One tyrosine stands out on this target. It is a broad aromatic ring with a polar tip, exposed at the edge of a sheet, and a binder can surround it with greasy and polar side chains alike. The target is an HPr-rel-A system PqqD family peptide chaperone from Oxalobacteraceae, and the binder is a small protein of 84 residues.

Target sequence: MSKPMIWHIISPLSLHMRVWGNEAVAYDALSGNTHLLSLAAAQVLAKIREAPAHAASLAQVLTDLAPGESIDESHAKLEAILAELAGIFLITPAAP

Starting binder: MRLRIYVEKLDDEGNYLFTIRSGDTIVHESRITLVSLDDPEDLARALLRGLRFVLSVRGYPDVPYEIEADDDFDFDLEDLEEDD

The tyrosine is Y27 of the target. In the starting model the binder's H28, F53, V54, V57 and R58 gather around it. Nearby, the binder's strand 3 pairs with the target strand running from G32 to S38, while its helix 1 crosses W20, E23 and L36. Structures and binding outcomes here are all computed, never measured, so take every gain or loss as a model's forecast. Each round edits the parent, the best design so far.

## Round 1: position 36

Q: The binder's S36 sits in the loop after strand 3. Its backbone hydrogen-bonds to the target's S38 and E84, and its side chain to E84. Does S to D at position 36 weaken predicted binding?

A: No, the models say it strengthens it, and D36 joins the parent. The new side chain hydrogen-bonds to S38 and rests against S38 and I81, while the backbone keeps its bond to E84. But D36 also brings a negative charge close to E84, which is negative too, so the contacts don't fully explain the gain.

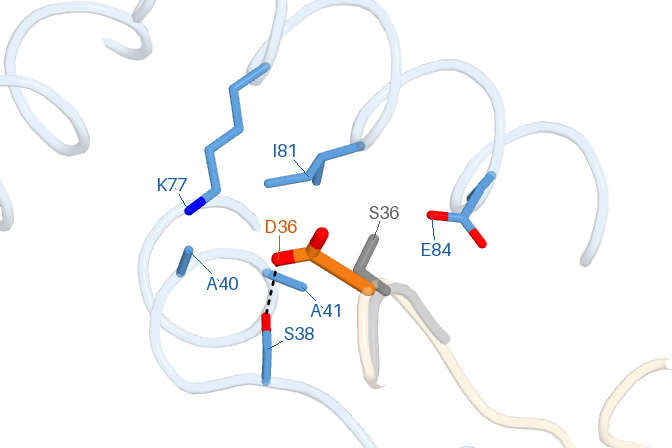
S to D at position 36, with the old side chain gray, the new one orange, and target residues including S38, I81 and E84 blue. Dashes in these pictures mark polar contacts in a single prediction; the text follows the consensus of the predictions, so the two can differ.

## Round 2: positions 47 and 54

Q: Two helix 1 edits arrive together: L to M at position 47 and V to T at position 54. L47 lies against the target's L36; V54 lies against Y27 and T34. Is the double variant a weaker or stronger partner for the target?

A: Stronger, by prediction, and both edits join the parent. M47 still covers L36. T54 stays on Y27 and now hydrogen-bonds to T34, a plausible help because threonine adds a polar group beside a polar neighbor. The edits were not tested apart, so neither earns the credit alone. Nearby, the binder's H28 gains contact with G32.

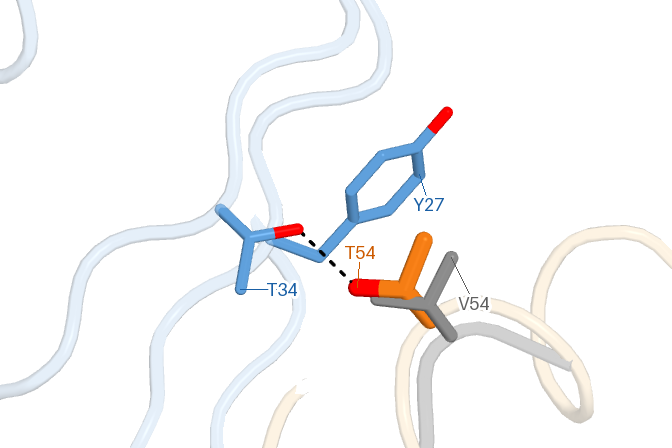
V to T at position 54, beside the target's Y27 and T34.

## Round 3: position 36 again

Q: D36 hydrogen-bonds to the target's S38, touches I81, and holds its charge near E84. D to A at position 36 removes that side chain's reach: keep or toss, binding-wise?

A: Either. Predicted binding is about the same, and the parent stays as it is. A36 keeps backbone hydrogen bonds to S38 and E84, though the neighboring V35 loses its touch on E84 and L85. Perhaps losing a hydrogen bond and losing a like-charge clash roughly cancel.

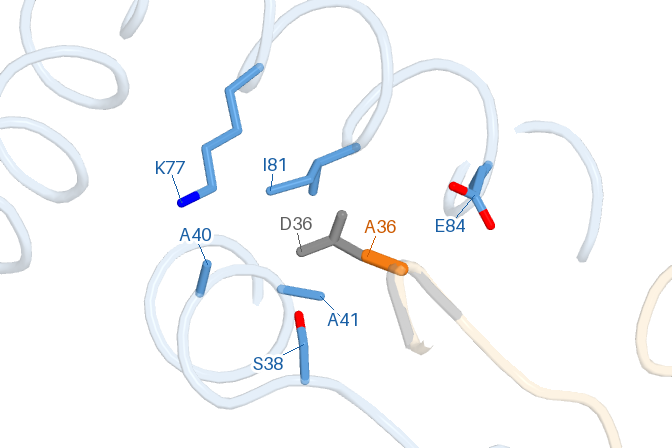
D to A at position 36, near the target's S38, K77, I81 and E84.

## Round 4: position 83

Q: D83 lies in the binder's tail, with no steady contact to the target. Is complex formation favored or disfavored by D to E at position 83?

A: Neither, the models suggest; the parent stands. E83 finds no steady contact either. The edit keeps the negative charge and adds only a little length, far from anything it could help or harm.

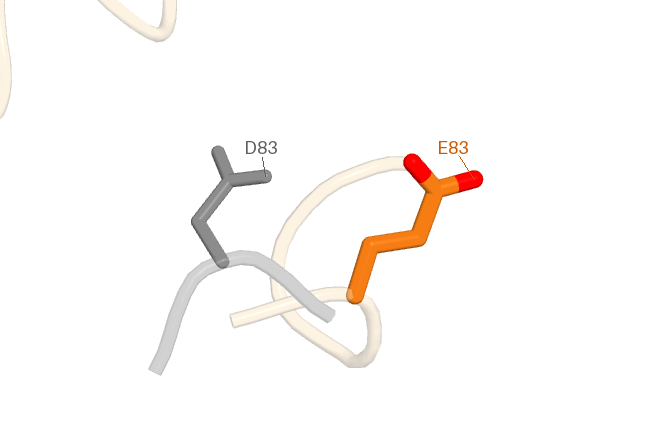
D to E at position 83, with the old binder laid onto the new pose and no target residue close enough to be drawn.

## Round 5: position 31

Q: R31, in strand 3, pairs backbone to backbone with the target's T34, and its backbone also hydrogen-bonds to N33. Any predicted binding penalty from R to I at position 31?

A: None, and no bonus either, so the parent is unchanged. I31 makes the same backbone bonds. The likely reason is that the backbone does the work here, and any side chain that leaves it in place can pass.

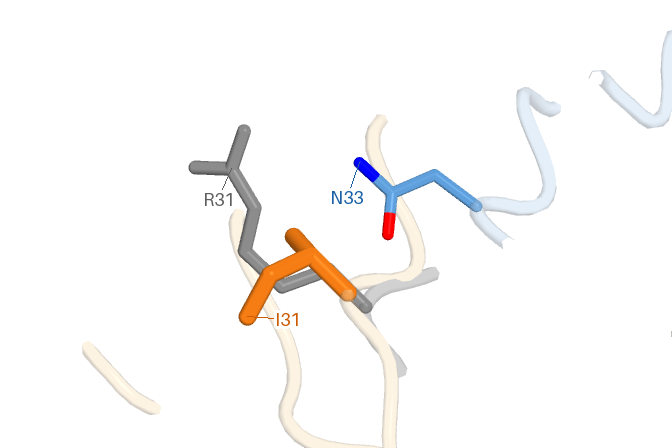
R to I at position 31, beside the target's N33.

## Round 6: positions 31, 36 and 49

Q: Three edits come at once: R to F at position 31, D to E at position 36, and R to A at position 49. R31 bonds through its backbone to the target's N33 and T34. D36 meets S38, I81 and E84. R49, on helix 1, lies on W20 and forms a salt bridge with E23. Do these edits make a better binder?

A: No, a worse one is predicted, and none is kept. F31 keeps the backbone bonds and adds contact with N33. E36 still reaches I81 and still sets a like charge near E84. A49 stays against W20 but cannot form the salt bridge. That lost charge pairing is a reasonable suspect, though the round does not isolate it.

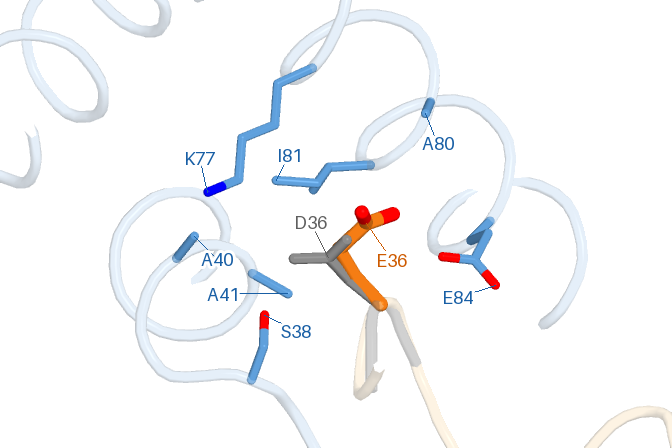
D to E at position 36, near the target's S38, K77, I81 and E84.

## Round 7: positions 34 and 53

Q: L34, in strand 3, covers the target's L36. F53, on helix 1, fills a patch formed by H16, M17, R18, W20, V25 and Y27. Do L to A at position 34 and F to W at position 53, made together, weaken predicted binding?

A: No, it looks about the same, and the parent stays. W53 keeps the whole patch and adds A26, as one large aromatic replacing another might. A34 has only slight contact with L36 and E84. Elsewhere H28 loses G32 and T54 loses Y27, so gains and losses may be offsetting each other.

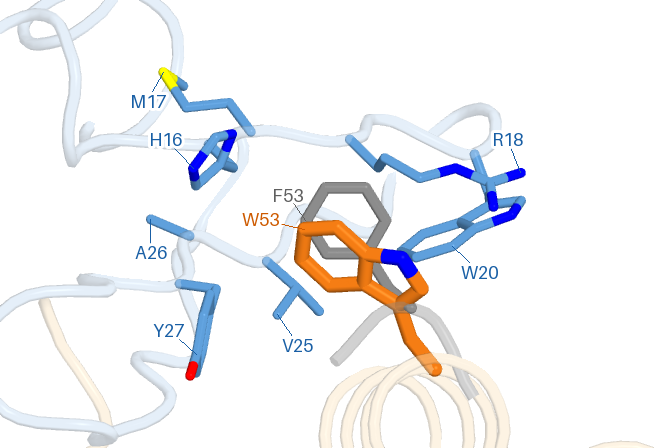
F to W at position 53, among the target's H16, M17, R18, W20, V25, A26 and Y27.

## Round 8: position 37

Q: L37, in the loop after strand 3, nestles against the target's L36, L37 and S38. Is the L to I variant at position 37 a weaker or stronger partner for the target?

A: Apparently neither, by prediction, and the parent stays. I37 touches the same three residues. Leucine and isoleucine are equally greasy and equal in size, which probably explains the tie.

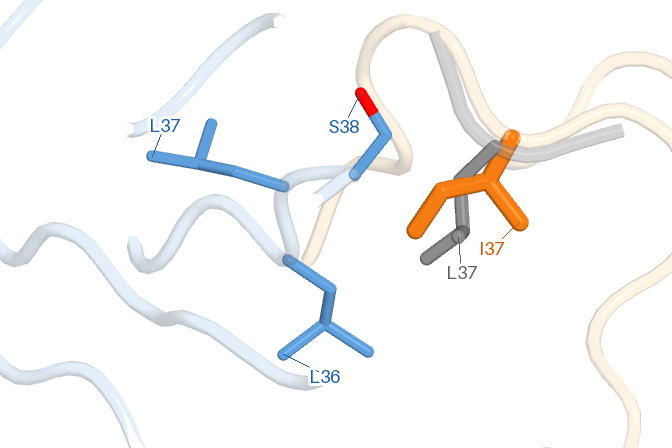
L to I at position 37, against the target's L36, L37 and S38.

## Round 9: positions 35 and 49

Q: V35 pairs through its backbone with the target's L36 and S38, and its side chain meets L37, E84 and L85. R49 holds W20 and the salt bridge to E23. V to A at position 35 with R to L at position 49: keep or toss, binding-wise?

A: Toss; predicted binding is far worse. The models no longer place the binder reliably, so there are no new contacts to read. The pair removes greasy bulk at one site and a positive charge at the other. Either loss could matter, and this round can't say which.

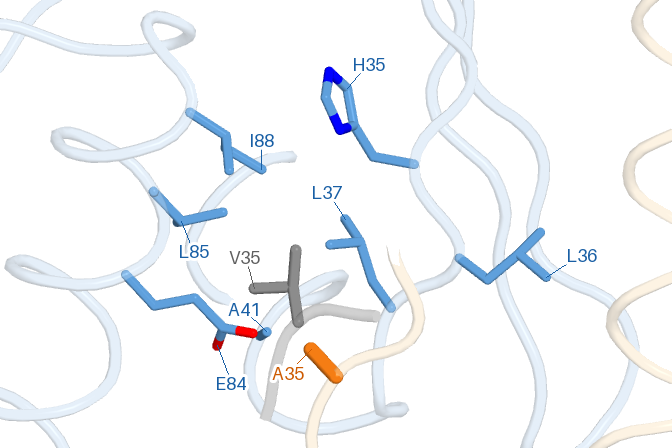
V to A at position 35, near the target's L36, L37, E84, L85 and I88.

## Round 10: positions 34, 35 and 57

Q: The parent's L34 covers the target's L36, V35 pairs with L36 and S38, and V57 on helix 1 touches H16 and Y27. Is complex formation favored or disfavored by L to F at position 34, V to T at position 35 and V to L at position 57?

A: Strongly disfavored, the models say, and the parent stays. Again the binder has no dependable placement, so its contacts are unknown. Two edits add bulk and one puts a polar group where V35 met greasy neighbors; which of them does the damage is unresolved.

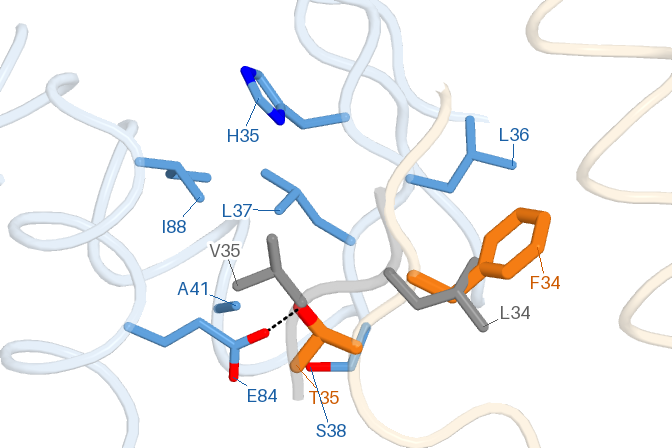
L to F at position 34 and V to T at position 35, near the target's L36, L37, E84 and I88.

## Round 11: positions 18 and 50

Q: F18, in strand 2, only grazes the target's T34. G50, on helix 1, passes lightly by V25, T34 and L36. Any predicted binding penalty from F to E at position 18 plus G to R at position 50?

A: Yes, a heavy one; neither edit is kept. No trustworthy placement remains to inspect. Both edits introduce charge, and arginine is far larger than glycine, so crowding near V25 and L36 is one possible cause. The two are not separated.

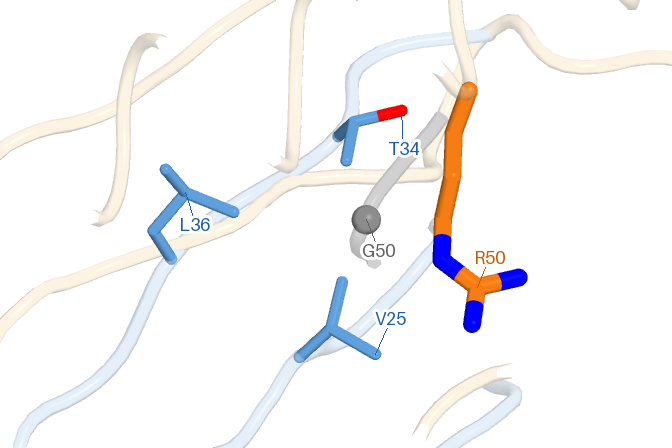
G to R at position 50, laid onto the earlier design's pose, near the target's V25, T34 and L36.

## Round 12: position 43

Q: L43, on helix 1, has only a slight touch on the target's L36. Does L to W at position 43 make this a better binder?

A: No, a worse one, by prediction, so L43 stays. W43 has the same slight touch on L36, and the binder's A46 even gains contact with E23. These contacts don't explain the loss.

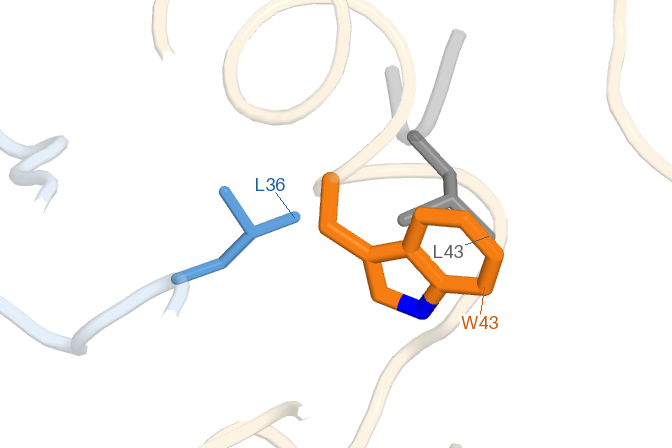
L to W at position 43, near the target's L36.

## Round 13: position 30

Q: S30, in strand 3, uses its side chain to hydrogen-bond to the backbone of the target's G32. Does S to A at position 30, which gives up that bond, weaken predicted binding?

A: No, it strengthens it, and A30 joins the parent. The new side chain rests against G32 and N33 instead. A small, nonpolar residue probably suits this close spot, with no polar group needing a partner.

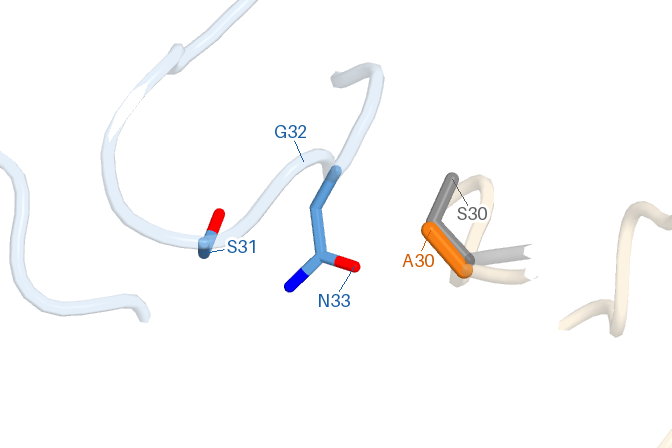
S to A at position 30, beside the target's S31, G32 and N33.

## Round 14: position 30, larger

Q: A30 now sits on the target's G32 and N33. Is the A to L variant at position 30 a weaker or stronger partner?

A: Weaker, it is predicted, and A30 stays. L30 reaches N33 and T34, but H28 loses its hydrogen bond and contact with G32, and R31 loses its backbone bond to N33. The extra bulk likely disturbs the neighbors.

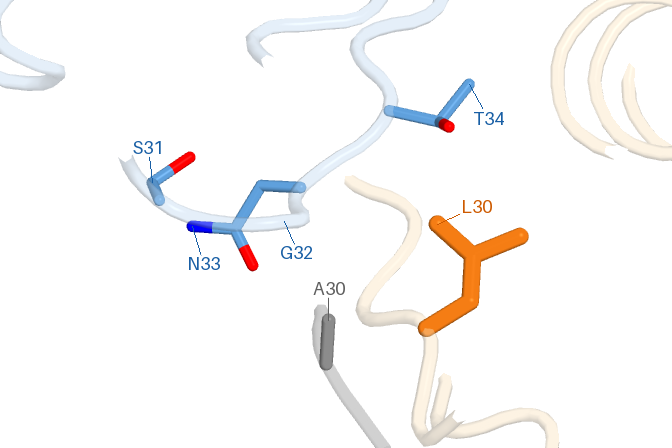
A to L at position 30, near the target's G32, N33 and T34.

## Round 15: position 46

Q: A46, on helix 1, skims the target's E23 and L36. A to L at position 46: keep or toss, binding-wise?

A: Either. Predicted binding is about the same, and the parent keeps A46. L46 makes fuller contact with E23 and L36, while F53 loses V25. The larger greasy surface may be offset by that loss.

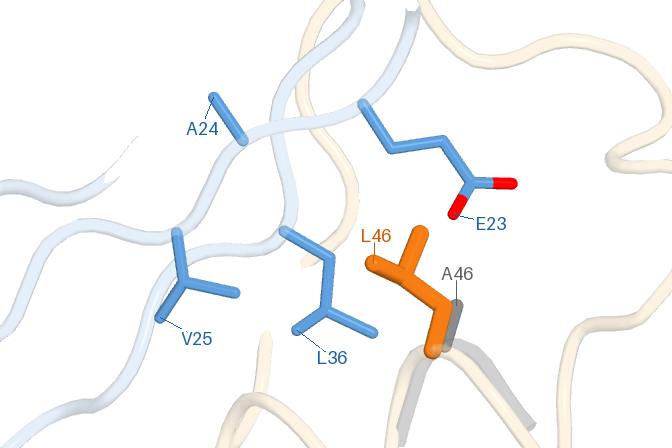
A to L at position 46, near the target's E23, V25 and L36.

## Round 16: position 30, smaller

Q: A30 still rests on the target's G32 and N33. Is complex formation favored or disfavored by A to G at position 30?

A: Neither; the forecast is about the same, and A30 stays. G30 has only faint contact with G32 and N33. Small size seems to matter more here than the methyl group itself.

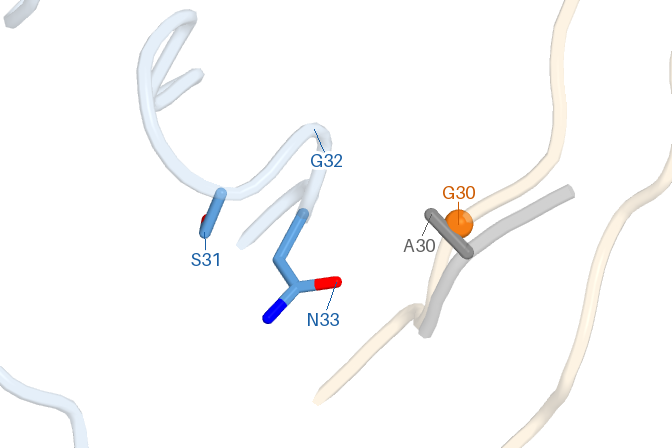
A to G at position 30, beside the target's S31, G32 and N33.

## Round 17: positions 34, 42 and 79

Q: L34 covers the target's L36, while D42 on helix 1 and D79 in the tail have no steady contact. Any predicted binding penalty from L to V at position 34, D to Q at position 42 and D to P at position 79?

A: None; it's a bonus, and all three edits join the parent. V34 touches L36 and E84 only lightly, and P79 touches nothing steadily. Q42 hydrogen-bonds to E23 and to the backbone of N22. A neutral glutamine plausibly suits negative E23 better than an aspartate does, but the three edits share the credit.

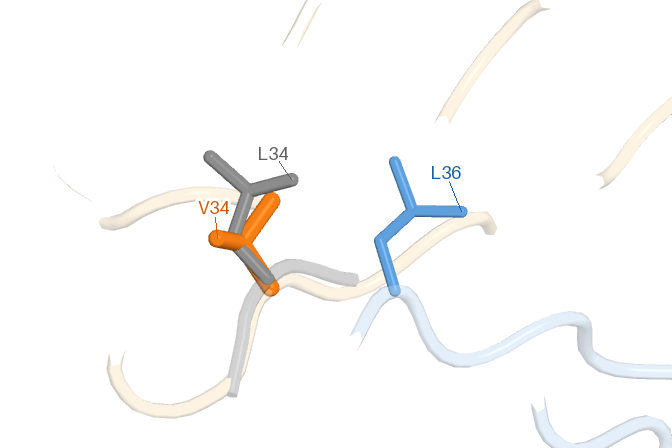
L to V at position 34, near the target's L36.

## Where the rounds end

The last parent is the overall best, and it is predicted to bind far better than the start. It carries S30A, L34V, D36, Q42, M47, T54 and P79.

Final binder: MRLRIYVEKLDDEGNYLFTIRSGDTIVHEARITVVDLDDPEQLARAMLRGLRFTLSVRGYPDVPYEIEADDDFDFDLEPLEEDD

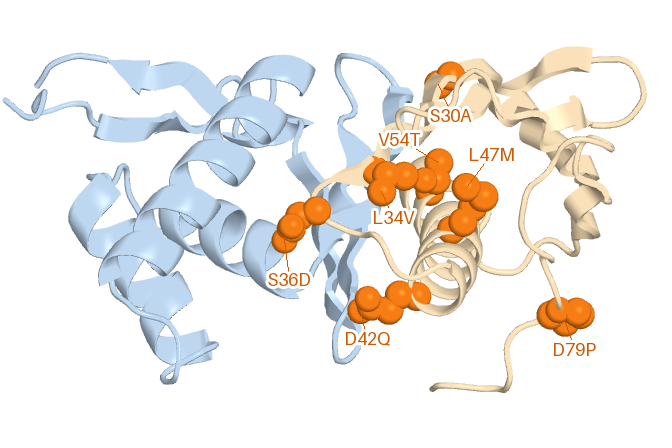
The whole final complex, with the target pale blue, the binder pale orange, and side chains that differ from the start shown as orange spheres.

## What this target wants from a binder

The predictions favor a strand that pairs with the target's T34, L36 and S38, backed by a helix over W20, E23 and Y27.

On the strand, position 30 wants a small residue: alanine beats serine, glycine matches alanine, and leucine does worse. Position 31 works through its backbone and accepts isoleucine. Valine is the safer choice at position 35, since both rounds that changed it fail badly, though always with other edits. Position 34 seems to accept modest greasy residues; phenylalanine appears only in a failed combination. Position 36 takes aspartate or alanine equally well, and position 37 leucine or isoleucine.

On the helix, keep a large aromatic at position 53, over the patch around Y27. Arginine at position 49 can pair with E23, and both rounds that remove it lose ground, again in company. Glutamine at 42 and threonine at 54 look promising but were never tested alone. Position 46 takes alanine or leucine.

Avoid bulk at position 30 and tryptophan at position 43. Be wary of new charges at positions 18 and 50, with the caution that those two were only tried together.